# Reshaping a nanobody against a Hymenobacter histidine kinase

A phenylalanine near the start of the target chain offered its aromatic ring to three different parts of a nanobody. The target was a histidine kinase, possibly a single domain of it, from an unclassified Hymenobacter. Every structure and binding outcome here came from computation, and none was measured.

Target sequence: MLNPFEFQQARVKQVVFKSRLRSVLYGVRDAEPDLCALPANPLHQWVEQHLRPSYPAAAELPQLDAVLRRQLARGQALLDQYRRGRIEEARAGLTALDADAAEIDGLLQSLEQQGAAA

Starting nanobody: EVQLLESGGGLVQPGGSLRLSCAASGRISDDDGIGWFRQAPGKGREFVATIVWSIDVTYYGDSVKGRFTISRDNSKNTAYLQMNSLRAEDTAVYYCAAYNVLKDVSPDGSGAEYWGQGTQVTVSS

In silico complex, binder last:
Amino acid sequence: MLNPFEFQQARVKQVVFKSRLRSVLYGVRDAEPDLCALPANPLHQWVEQHLRPSYPAAAELPQLDAVLRRQLARGQALLDQYRRGRIEEARAGLTALDADAAEIDGLLQSLEQQGAAA
Amino acid sequence: EVQLLESGGGLVQPGGSLRLSCAASGRISDDDGIGWFRQAPGKGREFVATIVWSIDVTYYGDSVKGRFTISRDNSKNTAYLQMNSLRAEDTAVYYCAAYNVLKDVSPDGSGAEYWGQGTQVTVSS
């Protein structure tokens, strides 16, 4: 069972990812080559290293796997649009990541509540 | 390399306020956070608050949420912990720490890369 601090660290990883992607699409910084690669994603790494071992049967895990993959695929598509010069289209697509982030947060909240139920 | 210097500790009555400062020397990277951990006499060290340097995101330990506020001043390379509505159980040595927020740090701060020397906060009636 993970404590609230560990779930907060996970939420921060998600917030930083969104912020980094936005900064790239607004020309504030260059994208790392693996920004949207699943093996390099800090939240995915945390899920595999800490969450899955602690909650191996939780129904939220397959859903979290799916939304993380979808978020990263969407992020990569936005980067590709940006590199092709479709800047406003790429920036407009950031809204869809808000829905992914909300879904991720809801799943983490559900898992955190399971640990607190006693 | 980062060096951290805490200040602002002291003696205060219950219900009072103090403001701790953590001045960093050296570069704080975009993925770094400055955080506070505290250790009361006879207890383990516990998480208090963190601010992510690049994006001003904050998070707090449950026991201090709503009473403490962490902030930063980039021009002074300094993080602040505003402690309001202080209680006797807030008595502790408060440590400033710097760490990469994308890596996992234990709730007691183990794994954090840089630490200050600590500043004493005493809340006594």
């Amino acid at each position: 069972m993970l404590n609230p601090f560990e779930f907060q660290q996970a939420r921060v990883k998600q917030v930083v990812f969104k912020s980094r992607l936005r900064s790239v699409l607004y020309g504030v910084r260059d994208a790392e080559p693996d920004l949207c690669a699943l093996p390099a994603n800090p939240l995915h790494q945390w899920v595999e290293q800490h969450l899955r071992p602690s909650y191996p049967a939780a129904a939220e895990l397959p859903q979290l796997d799916a939304v993380l993959r979808r978020q990263l695929a969407r992020g990569q598509a936005l980067l590709d649009q940006y590199r092709r010069g479709r800047i406003e289209e790429a920036r407009a697509g950031l809204t869809a990541l808000d829905a992914d982030a909300a879904e991720i947060d809801g799943l983490l909240q559900s898992l955190e509540q399971q640990g607190a139920a006693a | 390399e980062v060096q951290l210097l805490e200040s602002g500790g002291g003696l205060v009555q219950p219900g009072g306020s103090l403001r701790l400062s953590c001045a960093a020397s050296g570069r704080i990277s975009d993925d770094d956070g400055i955080g506070w951990f505290r250790q009361a006499p006879g207890k383990g060290r516990e998480f208090v608050a963190t601010i992510v340097w690049s994006i001003d995101v904050t998070y707090y330990g449950d026991s201090v949420k709503g009473r403490f506020t962490i902030s930063r001043d980039n021009s002074k390379n300094t993080a602040y912990l505003q402690m309001n509505s202080l209680r006797a159980e807030d008595t502790a040595v408060y440590y400033c720490a710097a760490y990469n927020v994308l890596k996992d740090v234990s709730p007691d701060g183990s794994g954090a890369e840089y630490w200050g020397q600590g500043t004493q906060v005493t809340v006594s009636s």

Numbering runs sequentially along each chain, not by an antibody scheme. All edits were made to the nanobody, whose binding loops are CDR1, CDR2 and CDR3, and target residues are always identified as such. Each variant was built on the working design, meaning the best so far.

## Variant 1

In CDR3, p.Val101Tyr replaced a valine resting against target Val12, and p.Val105Tyr replaced one whose backbone hydrogen-bonded to target Gln9. Predicted affinity after these edits stood far below that of the starting design, which was kept.

The complex could not be modelled reliably, leaving no contacts to interpret. Perhaps two bulky rings could not fit where the valines had sat.

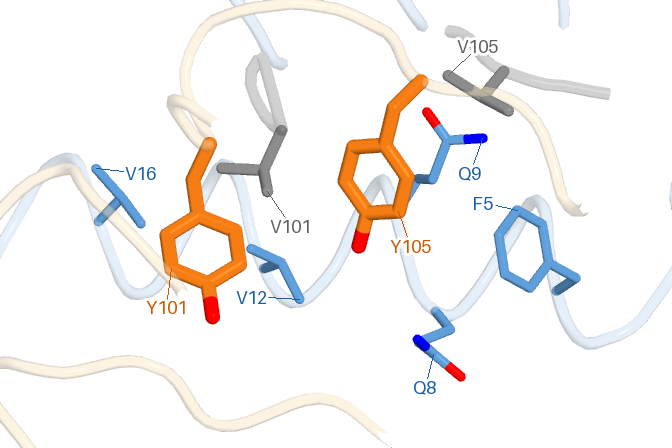
Edits p.Val101Tyr and p.Val105Tyr are shown with old side chains gray, new ones orange, and target residues, including Gln9 and Val12, blue. Each close-up shows one of several predicted models, with close polar atoms joined by dashes; the text counts only contacts that most of the models share.

## Variant 2

The CDR3 edit p.Asp104Tyr removed an aspartate that salt-bridged target Lys13 and hydrogen-bonded to target His50, while p.Ser106Arg replaced a serine grazing target Phe5. Predicted affinity went up, and both edits were carried forward.

Tyr104 hydrogen-bonded to target Glu6 and lay against it and target His50, whereas Arg106 made little contact. Target Lys13 now bonded to the backbone of Val101 and Lys103 instead of Leu102. The ring's packing plausibly outweighed the lost salt bridge, although neither edit was tested alone.

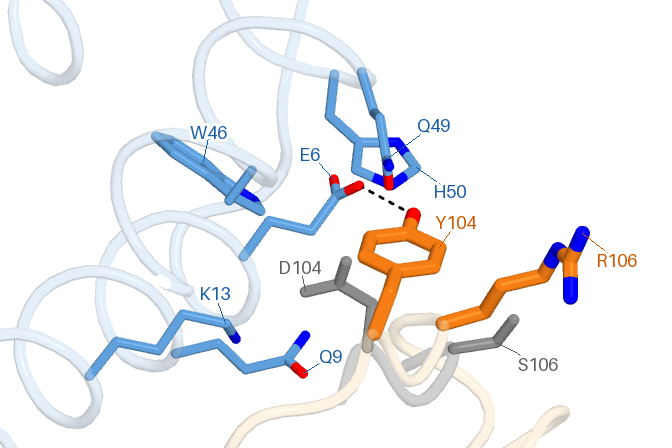
Edits p.Asp104Tyr and p.Ser106Arg appear with target Glu6, Lys13 and His50.

## Variant 3

Three CDR3 edits came together: p.Leu102Pro, p.Val105Leu and p.Pro107Ser. Leu102 had touched target Lys13, Val16 and Pro42; Val105, target Phe5 and Gln9; and Pro107, target Asn3, Phe5 and Glu6. Afterwards, computed affinity was lower, and the working design stayed.

Pro102 reached only target Pro42, and Leu105 and Ser107 only target Phe5. Despite gains nearby, thinner packing and the lost backbone bond to target Gln9 probably cost more.

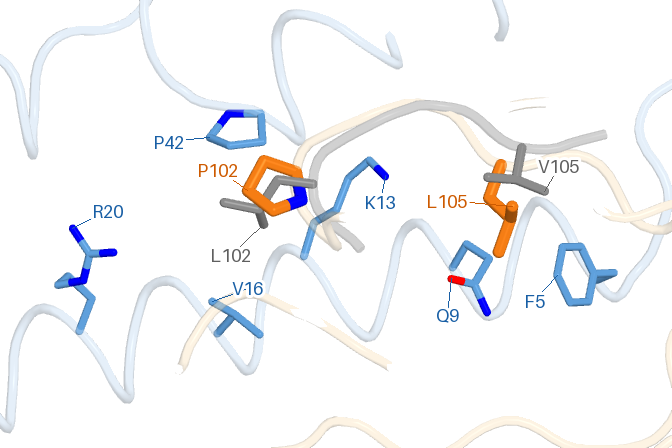
Edits p.Leu102Pro and p.Val105Leu appear with target Phe5, Gln9 and Pro42.

## Variant 4

Again in CDR3, p.Arg106Val changed a residue skimming target Phe5, and p.Pro107Ser removed the proline lying against target Asn3, Phe5 and Glu6. With these edits, the nanobody was predicted to rank below the working design, and both were dropped.

Ser107 hydrogen-bonded to target Asn3 but left target Glu6, and Val105 slipped off target Phe5. Proline's rigidity may have helped position the loop.

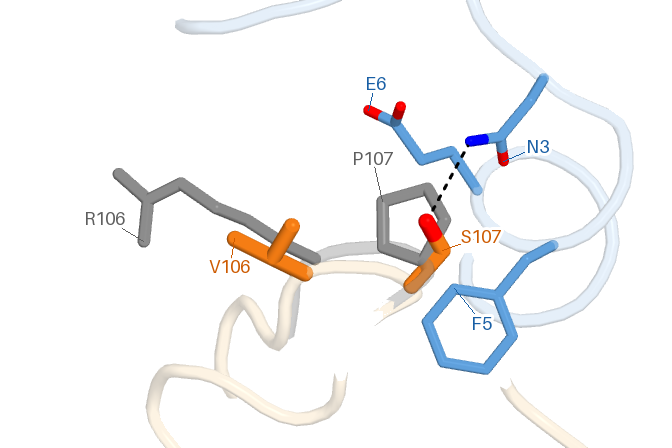
Edits p.Pro107Ser and p.Arg106Val appear with target Asn3, Phe5 and Glu6.

## Variant 5

In CDR2, p.Ile55Val shortened a side chain touching target Val16. In CDR3, p.Leu102Asp replaced the leucine against target Lys13, Val16 and Pro42. Modelled affinity stood above that of the working design, so both edits were adopted.

Asp102 formed a salt bridge with target Arg20 while still touching target Pro42, and Val55 covered target Val15 and Val16. Elsewhere, Asp31 paired with target Arg29 and Thr50 met target Phe5. Matching acids to these arginines likely contributed.

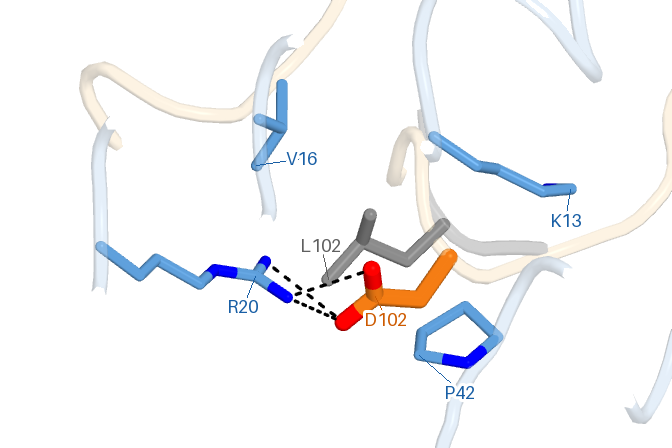
Edit p.Leu102Asp appears with target Lys13, Val16, Arg20 and Pro42.

## Variant 6

The CDR3 edits p.Lys103Glu and p.Val105Phe altered residues whose backbones bonded to target Lys13 and Gln9, respectively; the valine also touched target Phe5. Predicted affinity went down, and neither edit was kept.

Both backbone bonds survived, but Thr50 lost target Phe5 and Val55 lost target Val16. The larger ring may have displaced its neighbours, though the charge reversal could also have mattered.

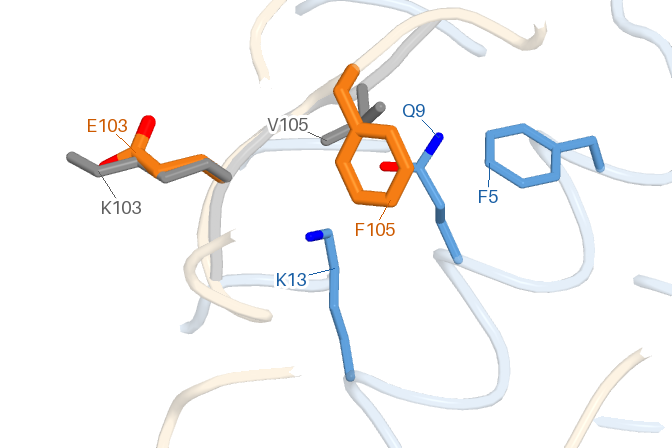
Edits p.Val105Phe and p.Lys103Glu appear with target Phe5, Gln9 and Lys13.

## Variant 7

In CDR2, p.Thr58Ala changed a residue brushing target Gln8, and p.Tyr59Ser removed a ring against target Phe5 and Gln8. In CDR3, p.Asp102Glu lengthened the acid paired with target Arg20. After these edits, expected affinity was much lower, and the variant was discarded.

Glu102 kept the salt bridge, but Ser59 missed target Phe5, and Asp31 parted from target Arg29. Lost aromatic packing was a plausible cause.

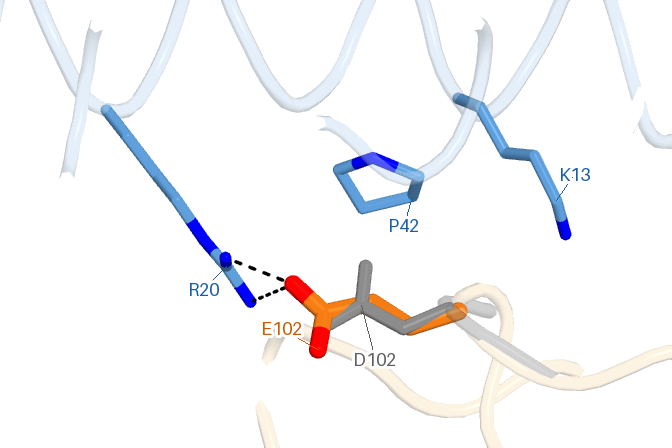
Edit p.Asp102Glu appears with target Lys13, Arg20 and Pro42.

## Variant 8

Two CDR3 reversions, p.Asp102Leu and p.Tyr104Asp, accompanied p.Arg106Lys. Asp102 had paired with target Arg20, Tyr104 had lain against target Glu6, Trp46 and His50, and Arg106 had grazed target Phe5. This nanobody was predicted to rank far below the working design, which remained.

Leu102 and Asp104 recovered their bonds to target Lys13. Those apparently could not replace the ring's packing and the salt bridges lost by binder positions 102 and 31.

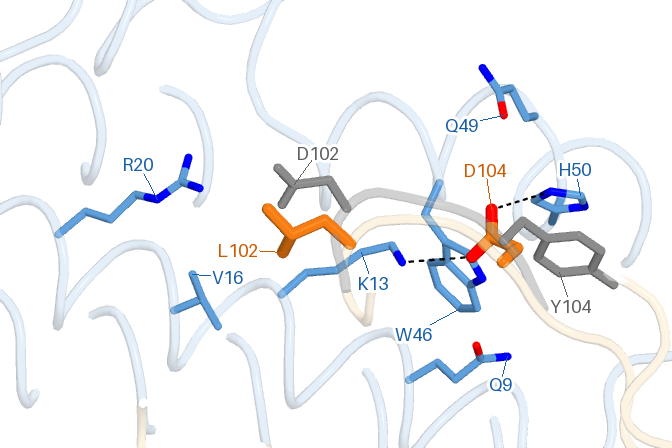
Edits p.Tyr104Asp and p.Asp102Leu appear with target Lys13, Arg20, Trp46 and His50.

## Variant 9

Each loop received an edit: p.Asp31Lys in CDR1, p.Thr50Ser in CDR2 and p.Tyr104His in CDR3. Asp31 had bridged target Arg20 and Arg29, Thr50 had touched target Phe5, and Tyr104 had contacted target Glu6, Trp46 and His50. Computed affinity stood above that of the working design, and all three were carried forward.

His104 preserved the tyrosine's contacts and added a hydrogen bond to target Trp46. Lys31 and Ser50 scarcely reached the target, but Asp30 now paired with target Arg29, Arg106 paired with target Glu6, and Tyr59 met target Pro4. The compact ring, able to donate and accept hydrogen bonds, may have helped, while Asp30 seemingly covered for the lost acid.

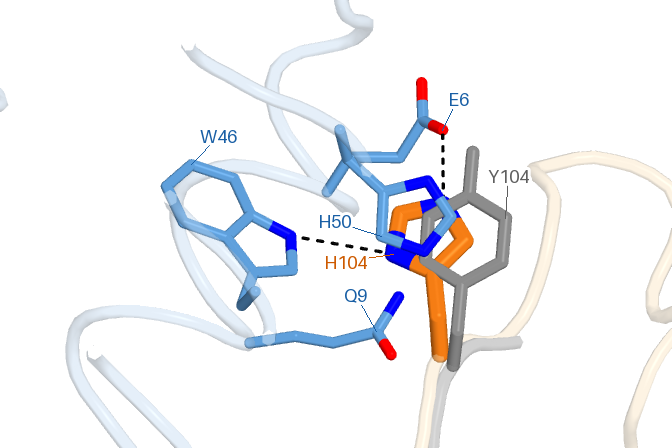
Edit p.Tyr104His appears with target Glu6, Trp46 and His50.

## Variant 10

In CDR3, p.Asp102Arg and p.Arg106His replaced the salt-bridge partners of target Arg20 and Glu6, respectively. Predicted affinity fell, leaving the working design unchanged.

Both bridges disappeared, although Arg102 still touched target Pro42. A positive charge probably suited the neighbourhood of target Arg20 poorly.

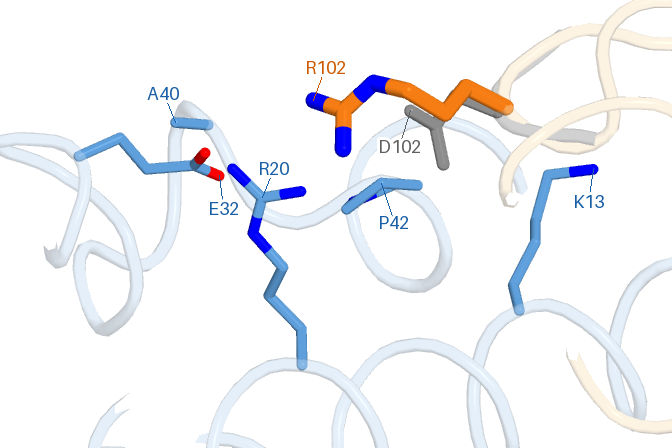
Edit p.Asp102Arg appears with target Lys13, Arg20 and Pro42.

## Variant 11

The CDR3 edit p.His104Arg removed the ring bonded to target Glu6 and Trp46, and p.Pro107Val replaced the proline against target Asn3 and Glu6. Afterwards, modelled affinity was lower, and both were set aside.

Arg104 salt-bridged target Glu6 and hydrogen-bonded to target His50 but lost target Trp46, while Val107 shifted to target Phe5. The new charge pair seemingly could not compensate for the contacts surrendered.

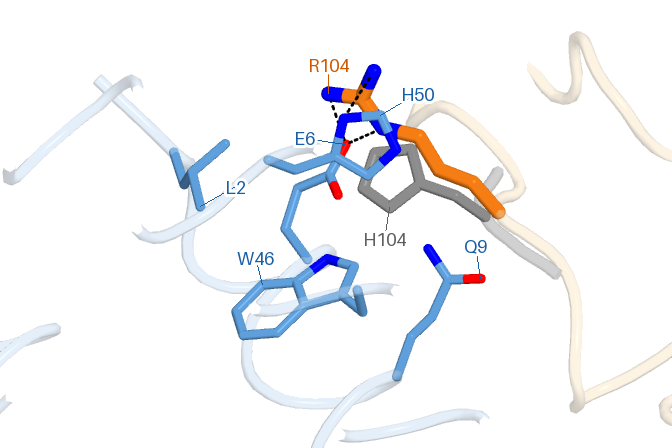
Edit p.His104Arg appears with target Glu6, Trp46 and His50.

## Variant 12

In CDR1, p.Lys31Asp replaced a lysine just reaching target Arg20. In CDR3, p.Asp102Phe removed an acid paired with that arginine, and p.Pro107Glu replaced the proline against target Asn3 and Glu6. The nanobody was predicted to rank far below the working design and was not kept.

Asp31 regained a bridge to target Arg20, but Phe102 offered only packing, and His104 stopped packing against target Trp46. Glu107 lost contact with target Glu6, possibly through repulsion between the acids.

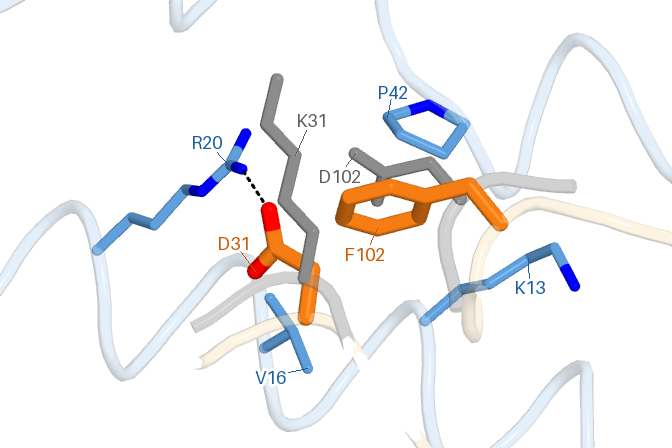
Edits p.Asp102Phe and p.Lys31Asp appear with target Val16, Arg20 and Pro42.

## Variant 13

The CDR1 edit p.Asp30Gln neutralized an acid bridging target Arg20 and Arg29. Alongside it, p.Thr58Val in CDR2 and p.Tyr99Arg in CDR3 changed residues lightly touching target Gln8 and Phe5, respectively. Expected affinity stood below that of the working design, which was retained.

Neither Gln30 nor Val58 held a lasting contact, and Arg99 stayed peripheral. Losing the salt bridges was the simplest explanation.

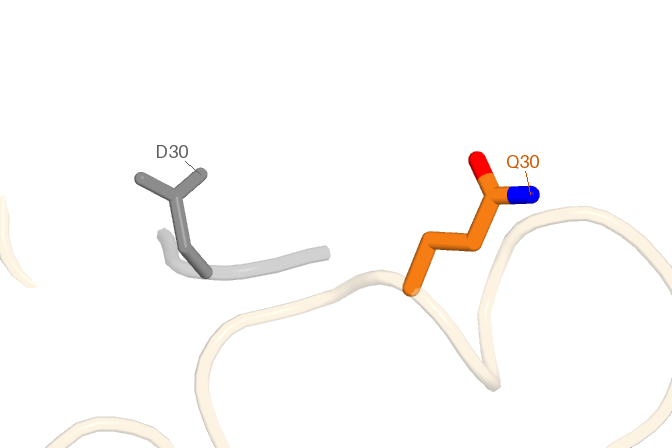
Edit p.Asp30Gln is shown with the old binder overlaid on the new pose and no target residue near enough to draw.

## Variant 14

In CDR2, p.Tyr59Asp removed the ring against target Pro4, Phe5 and Gln8. In CDR3, p.Pro107Ile replaced the proline touching target Asn3 and Glu6. Predicted affinity dropped sharply, and neither edit was adopted.

Asp59 retained only target Gln8, while Ile107 touched target Asn3 and Phe5. As with serine earlier, losing the ring probably mattered, though it was never removed alone.

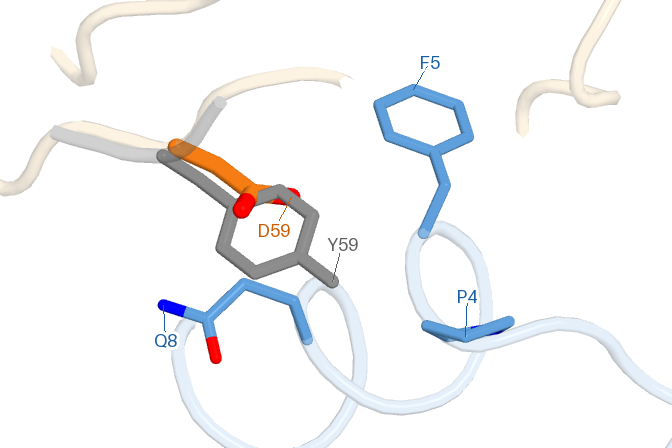
Edit p.Tyr59Asp appears with target Pro4, Phe5 and Gln8.

## Variant 15

In CDR1, p.Lys31Arg changed the lysine grazing target Arg20. In CDR3, p.Val105Ile enlarged the valine contacting target Phe5 and Gln9. After these edits, computed affinity was about the same, so the working design stayed.

Arg31 salt-bridged target Glu32 but sat near the like charges of target Arg20 and Arg29, effects that may have cancelled. Ile105 kept the valine's contacts and added packing against target Gln9.

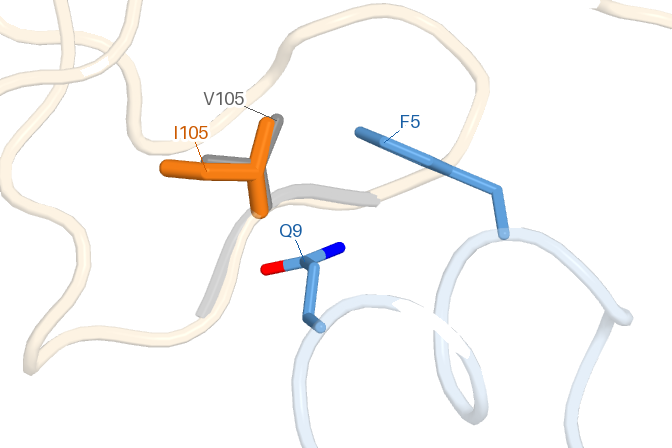
Edit p.Val105Ile appears with target Phe5 and Gln9.

## What the predictions favored

Variant 9 was the best overall, with predicted binding far better than at the start. It carried p.Asp31Lys, p.Thr50Ser, p.Ile55Val, p.Leu102Asp, p.Asp104His and p.Ser106Arg, and its interface was modelled with confidence.

Final nanobody: EVQLLESGGGLVQPGGSLRLSCAASGRISDKDGIGWFRQAPGKGREFVASIVWSVDVTYYGDSVKGRFTISRDNSKNTAYLQMNSLRAEDTAVYYCAAYNVDKHVRPDGSGAEYWGQGTQVTVSS

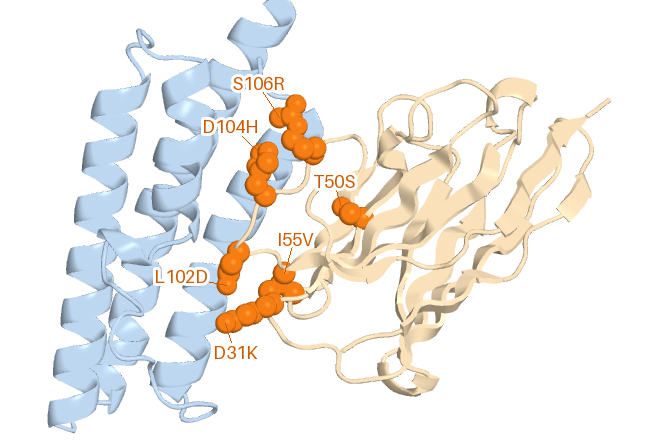
The final complex is shown with the target pale blue, the binder pale orange, and side chains differing from the start as orange spheres.

Because edits always came in groups, preferences at single positions remained inferences. The predictions favored nonpolar cover for target Phe5, from framework Phe37 and Phe47, an aromatic at 59, and valine or isoleucine at 105. Compact valines at 52, 55 and 101 met target Val12, Val15 and Val16, while the CDR3 backbone bonded to target Gln9 and Lys13.

Around that core, they favored acids at 30 and 102 for target Arg20, the former also reaching target Arg29. A hydrogen-bonding ring at 104 suited target Glu6, Trp46 and His50, supported by arginine at 106 and proline at 107. They disfavored variants that put bulky aromatics at 101 and 105, stripped the ring from 59 or 104, removed either acid, or replaced Pro107.